Client: Which surface of the target does this binder cover?

Consultant: A patch made mostly of loops, with exposed phenylalanines in one part, a leucine and an isoleucine in another, and charged residues among them. The target is a thioredoxin-dependent peroxiredoxin from a Phycisphaeraceae bacterium.

Client: Here is the target sequence: MEASFRQSIHLEYLTAMTEAVLTERETPLAVGDIAPDFTLPDQDKNDVTLSELLKKGEVVLCFFPLAFSPICSTEMTCITEDLDKYAGNGATVLGISADSFFTLKAWAEQLGLKQTLLADMHRKVAKAYGMYFEPLNISGRGTFVIGTDGKVKWAQVRELGDGMDREEVLAAVAG

And here is the starting 72-residue minibinder: MEFTGKTREESIEETIEFLKKLEVKLAQGIQKFIEENGVSEENIKIIKGRGEFQQKFFELSDEIIEELEELR

Here is the predicted structure of the unmutated complex.
Amino acid sequence: MEASFRQSIHLEYLTAMTEAVLTERETPLAVGDIAPDFTLPDQDKNDVTLSELLKKGEVVLCFFPLAFSPICSTEMTCITEDLDKYAGNGATVLGISADSFFTLKAWAEQLGLKQTLLADMHRKVAKAYGMYFEPLNISGRGTFVIGTDGKVKWAQVRELGDGMDREEVLAAVAG
Amino acid sequence: MEFTGKTREESIEETIEFLKKLEVKLAQGIQKFIEENGVSEENIKIIKGRGEFQQKFFELSDEIIEELEELR
């Protein structure tokens, strides 16, 4: 049964609103998928919104399992070392995990990390990106390059024990 | 925590710092458990439970810290 004109307008409006709502996925986002928008606190408790950053350039979103782990520490230190290269391509790099912003702040200070780290403490963004690792209640390991059109341009999901390849990520933002 | 002649503001600040440090220690403890015991079918429930406890502890401590900051 087709909806009346009024019902059709309300359904379209409700559909547009639900597109902004985070929904859980079983599998990671793929190239071409719309990256769900979000707002999360960073390590200094400042709100960071994906869509606002995308107005300025591409976003590299790096999911990692746990602060203080050796693999995560290596990944985030490499990102800090490469920040000028990302900025040179107009890209903002965000680390994201289920750690609290207190934990992320302490970790960043310990290692001298300079990039923004997002506290996804309720796992909502990880679940929306298909990056939630339910057996440990943590984010999995993966990197998404999100274009200014809000779509995933490049993605790599790795095993928990496999750190990012810094050259692959840098190449993805360059082209 | 011990109030040994400190000002109200100094005691409040020390409590706030203690809560932040404790949350960080809980996070470090999860990582240390994984390093010492590995991840296994038996350990997964323990690791998950520690993470859930830490999340709840943070929610409570963040509220307490906000209240303490209003009292300074």

Consultant: It presents two helices to that patch. All structures and binding effects here are computed predictions, not experimental findings. Each round is compared with the template, meaning the best design so far.

Client: Binder G51, in helix 2, only grazes target R123. Would G51K disrupt binding?

Consultant: No, predicted binding is greatly enhanced, and this becomes the template. The lysine lies against target L66 and I138 and forms a salt bridge with D99, despite the nearby positive charge of R123. It probably fills space that glycine leaves empty, and may steady the helix too.

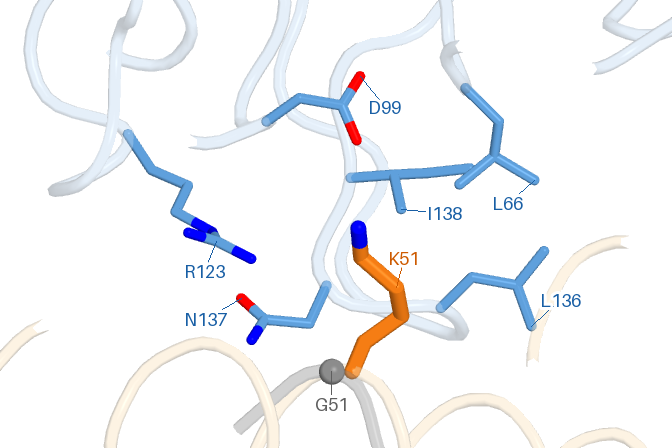
G51K, with the old residue in gray, the new one in orange, and target residues including L66, D99, R123 and I138 in blue. Only one of the repeated predictions is pictured each time, with dashes for its possible hydrogen bonds; the discussion ignores those that don't recur across predictions.

Client: Binder K20 touches target F102, Q31 touches target F68 and S69, and K51 sits as you describe. Tell me whether K20N, Q31F and K51R together affect binding.

Consultant: They seem to: modelled binding weakens sharply, so the template stays. N20 and R51 keep their predecessors' partners, while F31 trades target F68 for P70. The ring may be too bulky there, but no mutation can be blamed alone.

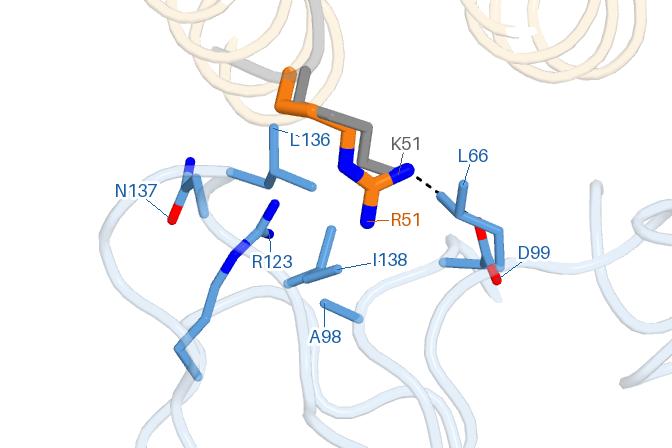
K51R among target L66, D99, R123 and I138.

Client: Binder A27, in helix 1, rests on target F68 and T103. Suppose A27I were present. Would this be a poorer binder?

Consultant: Yes, a far poorer one in the prediction, and alanine stays. No reliable bound arrangement emerges, so the new contacts are unknown. My inference is that a methyl group fits here and a larger, branched side chain holds the helix off.

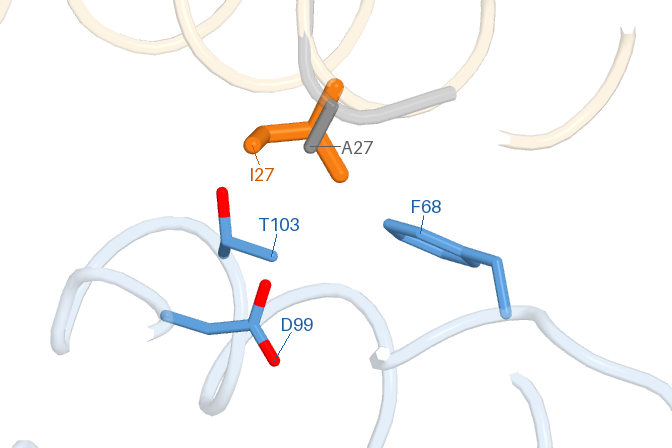
A27I laid onto the template's pose, beside target F68, D99 and T103.

Client: Binder K48, in helix 2, pairs with target E134 and touches P135 and L136. Is complex formation favoured or disfavoured by K48R?

Consultant: Neither, by the prediction, so lysine remains. Arginine keeps the salt bridge, hydrogen-bonds to the backbone of target E134 and reaches N137. Either positive side chain seems adequate.

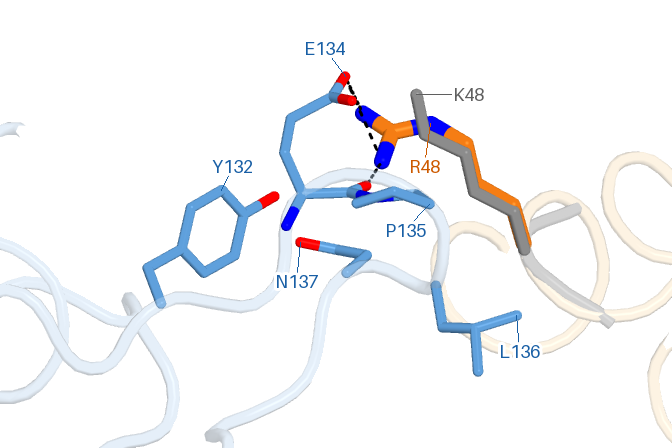
K48R beside target E134, P135, L136 and N137.

Client: Binder Q31, in helix 1, lies against target F68 and S69. Is my colleague right that Q31V binds more poorly?

Consultant: No, it is predicted to bind more strongly and becomes the template. Valine keeps both contacts and adds target L66, while binder E35 now meets target P70. A compact, nonpolar side chain probably suits this largely hydrophobic spot better than a long amide.

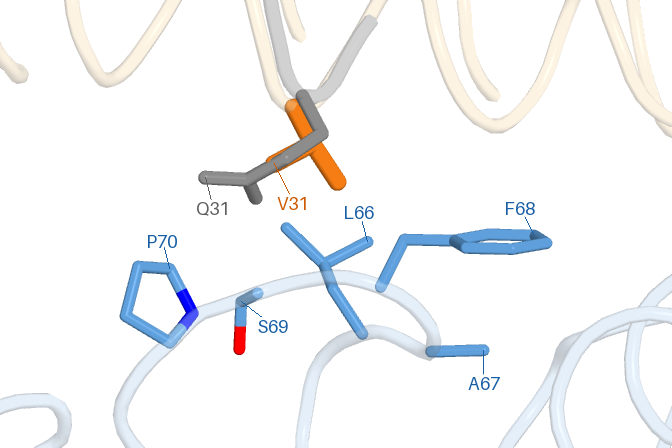
Q31V with target L66, F68, S69 and P70.

Client: Binder Q54, in helix 2, just brushes target D99 and T103. Would Q54T disrupt binding?

Consultant: No, predicted binding looks undisturbed, and the template stands. Threonine has no lasting target contact. Among other shifts, binder K51 loses its salt bridge to target D99 and binder E69 gains one to target K45. Position 54 appears peripheral.

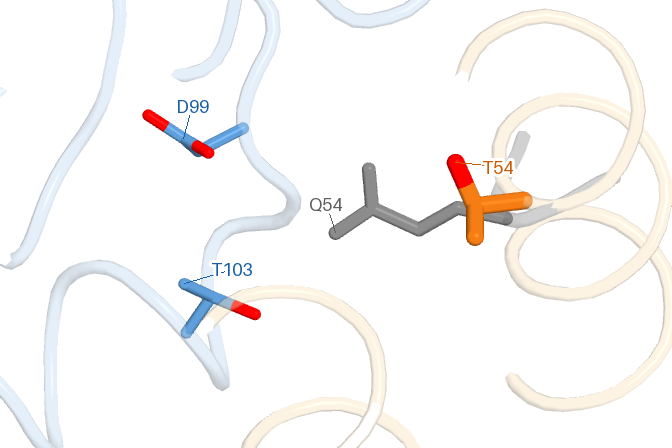
Q54T near target D99 and T103.

Client: Binder E59, in helix 2, leans on target H122. Tell me whether E59H affects binding.

Consultant: It doesn't appear to in the model, so it is not kept. Histidine also touches target H122, though binder Q55 loses a hydrogen bond to target R123. The negative charge at 59 seems dispensable.

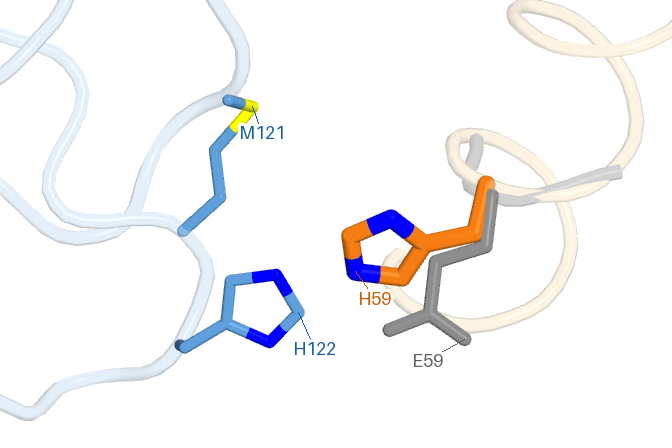
E59H beside target M121 and H122.

Client: Binder V39, in the connecting loop, touches target L136. In helix 2, Q55 hydrogen-bonds to target R123 and the M121 backbone, and D62 pairs with target K45. Suppose V39W, Q55V and D62M were present. Would binding be poorer?

Consultant: No, it is expected to be about as good, and the template is unchanged. W39 adds target L160, V55 scarcely reaches its old partners, and M62 exchanges the salt bridge for target F101 and F102. New packing may offset lost polar bonds, or each change may matter little.

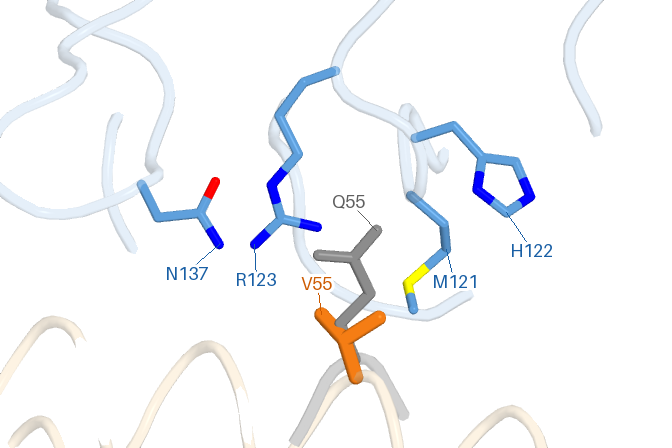
Q55V with target M121, H122, R123 and N137.

Client: Binder E35, in helix 1, rests on target P70. Is complex formation favoured or disfavoured by E35D?

Consultant: Neither; predicted formation is unaffected, and glutamate stays. The shorter aspartate hardly reaches target P70, suggesting that this contact contributes little.

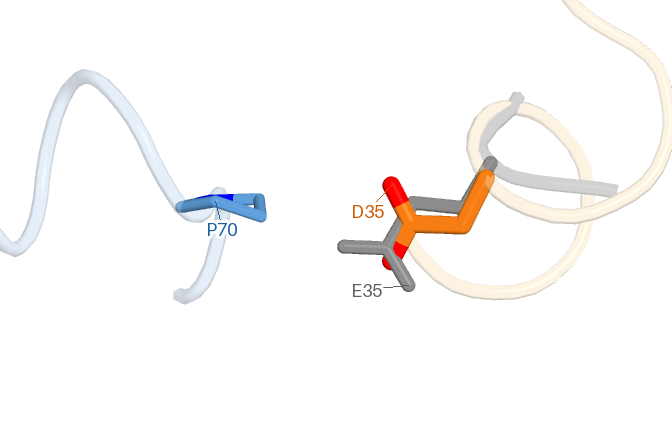
E35D beside target P70.

Client: Binder I47, in helix 2, sits against target L136. My colleague thinks I47N binds more poorly. Is that true?

Consultant: Yes, the prediction agrees, so isoleucine stays. Asparagine still touches target L136, but a polar amide is probably a poor partner for leucine. Contacts also shift elsewhere, with binder F58 losing target F101, for example.

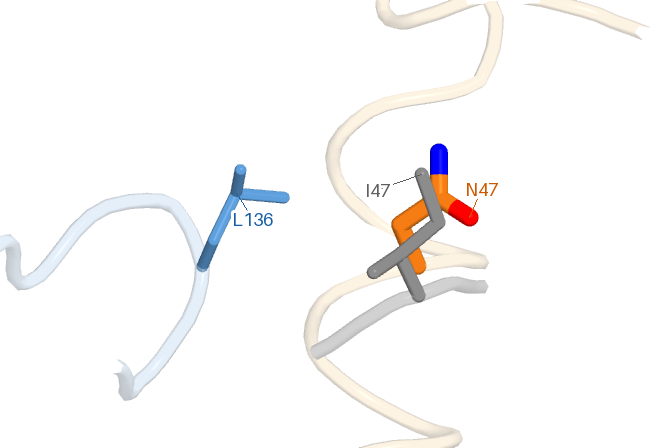
I47N against target L136.

Client: Binder K51 touches target L66 and I138 and pairs with D99. Would K51V disrupt binding?

Consultant: No, computed binding looks undisturbed, though lysine is retained. Valine meets target N137 and I138 without a salt bridge. That suggests lysine's advantage over glycine owes more to having a side chain there than to charge.

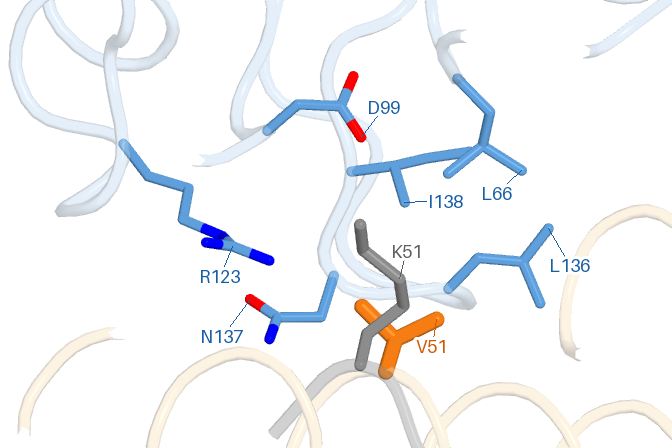
K51V with target L66, D99, N137 and I138.

Client: Binder Q28, in helix 1, touches target F68. K48 lies along target E134 to N137, and K51 meets target L66, D99 and I138. Tell me whether Q28F, K48L and K51A together affect binding.

Consultant: They seem to: predicted binding weakens greatly, and none is kept. The binder has no dependable placement, so contacts cannot explain it. Crowding at 28, lost charge at 48 and reduced bulk at 51 are all possible causes.

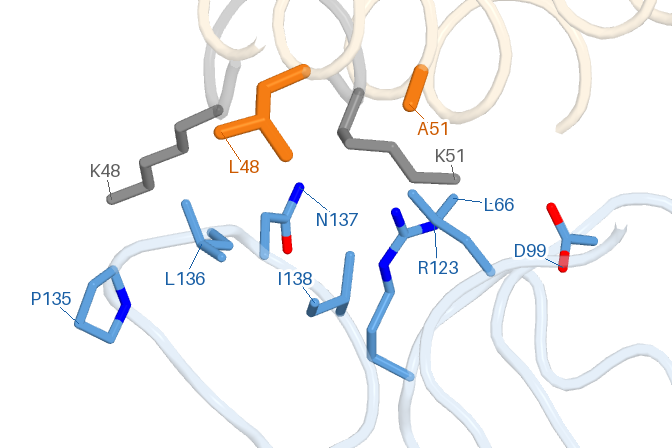
K51A and K48L with target L66, D99, P135, L136 and I138.

Client: In this template, binder K48 pairs with target E134 and touches P135, L136 and N137. Suppose K48R were present here. Would the binder be poorer?

Consultant: No, about as good as before in the model, so lysine stays. Arginine again adds a hydrogen bond to the backbone of target E134, which apparently offers little beyond the salt bridge both make.

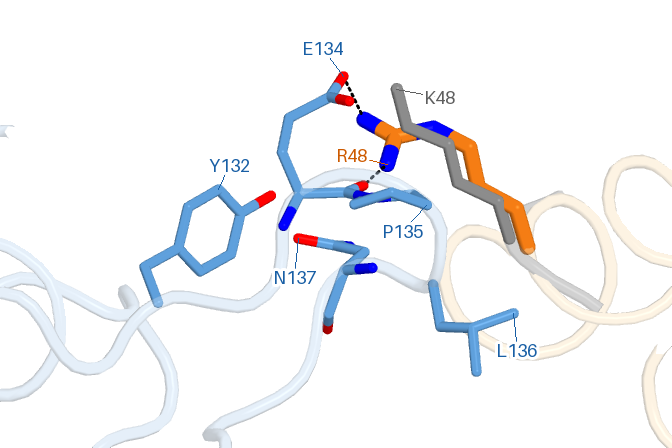
K48R near target Y132, E134, L136 and N137.

Client: Binder V31 touches target L66, F68 and S69. In helix 2, F58 covers target S100, F101, F102 and M121, and D62 pairs with target K45. Is complex formation favoured or disfavoured by V31A, F58V and D62N together?

Consultant: Favoured, says the prediction, and all three enter the template. A31 touches only target F68, V58 only target S100, and N62 meets target F101. Binder E23 now hydrogen-bonds to target T103 through its backbone, and binder K51 loses its salt bridge. Smaller side chains might let the helices settle differently, but the contacts do not clearly explain the gain, and no mutation earns the credit alone.

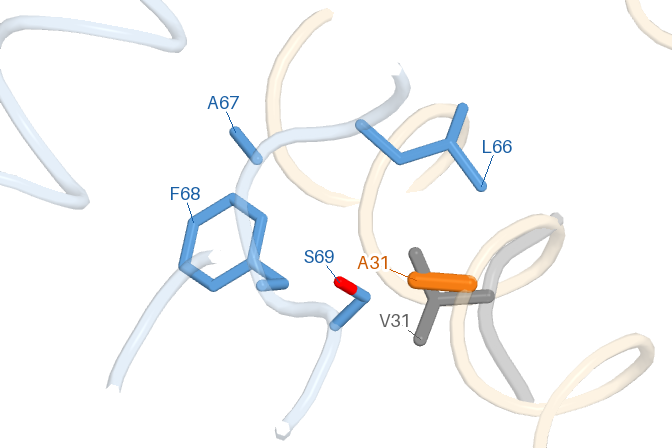
V31A with target L66, A67, F68 and S69.

Client: Binder K48 still pairs with target E134 and touches P135 and L136. Is it true, as my colleague thinks, that K48R binds more poorly than this new template?

Consultant: No, predicted binding is comparable, and the template holds. Arginine makes its backbone hydrogen bond to target E134 and touches N137, which binder E52 releases. The two basic residues look interchangeable here.

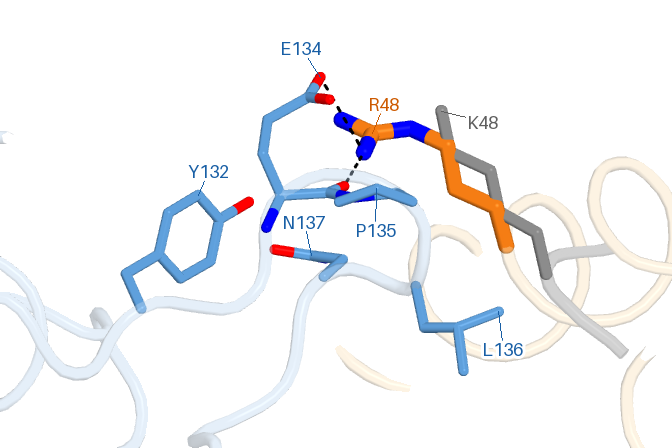
K48R alongside target E134, P135, L136 and N137.

Client: Binder K51 now rests on target L66 and I138, close to R123. Would K51L disrupt binding?

Consultant: No, modelled binding looks undisturbed, and lysine stays. Leucine lies against target L136 and I138. Removing the charge brings no clear benefit, so repulsion from target R123 is probably minor.

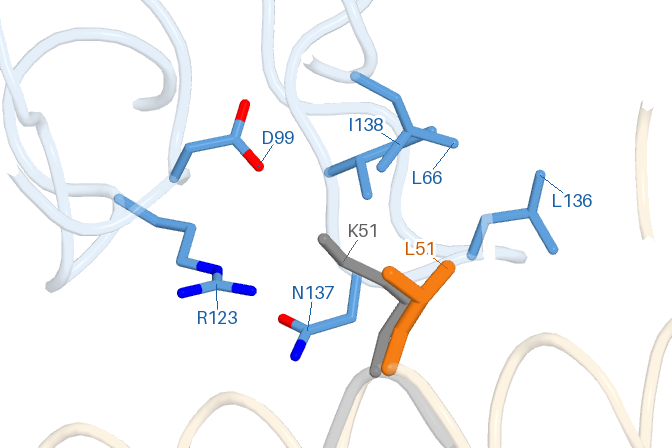
K51L among target L66, R123, L136 and I138.

Client: Starting from that same lysine against target L66 and I138, tell me whether K51Q affects binding.

Consultant: It doesn't appear to in the prediction, so it is not adopted. Glutamine hydrogen-bonds to target R123 and touches I138. Lysine, valine and leucine also reach target I138, so that packing may be what they have in common.

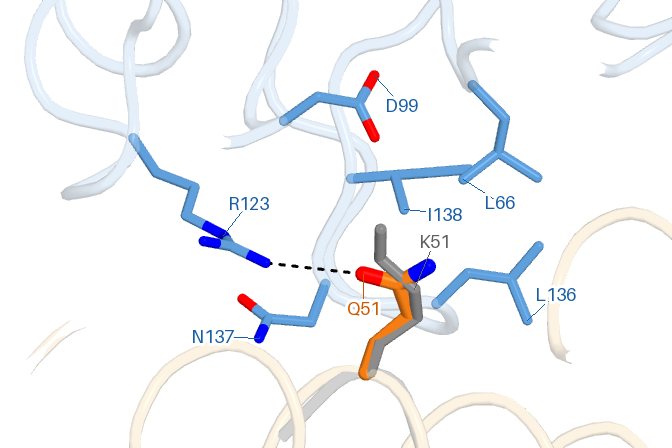
K51Q with target D99, R123 and I138.

Client: Binder V39 touches target L136 from the loop. Suppose V39I were present. Would this be a poorer binder?

Consultant: No, it is expected to be about as good, and valine remains. Isoleucine meets the same target leucine, so its extra carbon seems to add little.

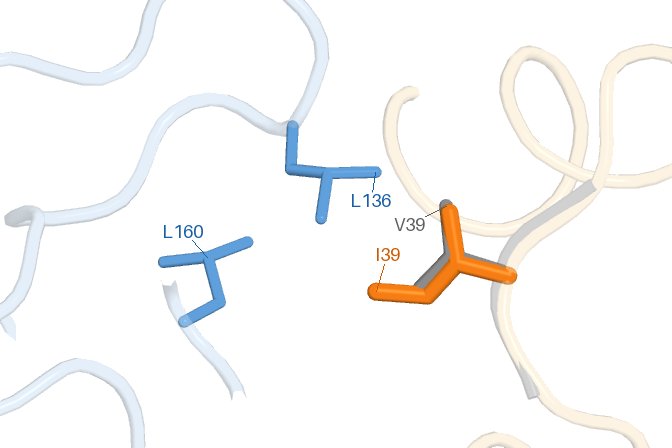
V39I near target L136 and L160.

Client: Which design is best overall?

Consultant: The one carrying Q31A, G51K, F58V and D62N relative to the start. It is predicted to bind far better than the starting design, with a confidently modelled interface. Its sequence is: MEFTGKTREESIEETIEFLKKLEVKLAQGIAKFIEENGVSEENIKIIKGRKEFQQKFVELSNEIIEELEELR

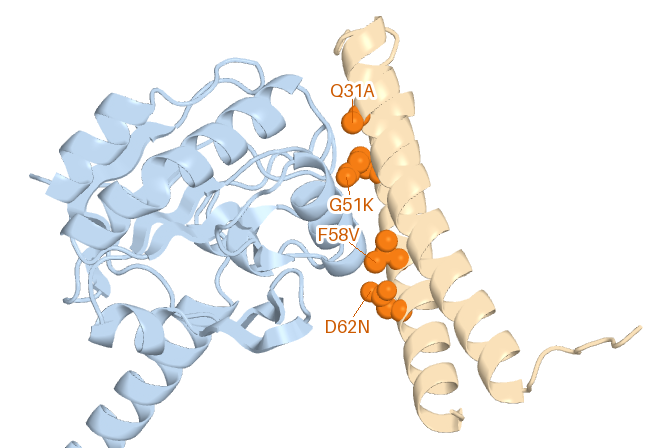
The whole final complex, with the target pale blue, the binder pale orange and side chains that differ from the start as orange spheres.

Client: What does this target want from a binder?

Consultant: On helix 1, the predictions favour small, nonpolar side chains facing target F68: alanine at 27, and alanine or valine at 31. Binder V24 and Q28 also touch that ring, while binder E23 hydrogen-bonds to target S100 and T103, though their separate contributions are unknown.

On helix 2, they favour a hydrophobic residue at 47 against target L136, and accept lysine or arginine at 48 beside target E134. Position 51 wants a side chain that reaches target I138, with lysine, valine, leucine and glutamine serving about equally. Binder V58 and N62, facing target S100 and F101, are supported only as a set with A31.

The predictions argue against glycine at 51, isoleucine at 27 and asparagine at 47. Phenylalanine at 28 or 31 is suspect, but appears only alongside other mutations. The changes at 35, 39, 54 and 59 make little difference, and an extra contact does not by itself mean stronger predicted binding.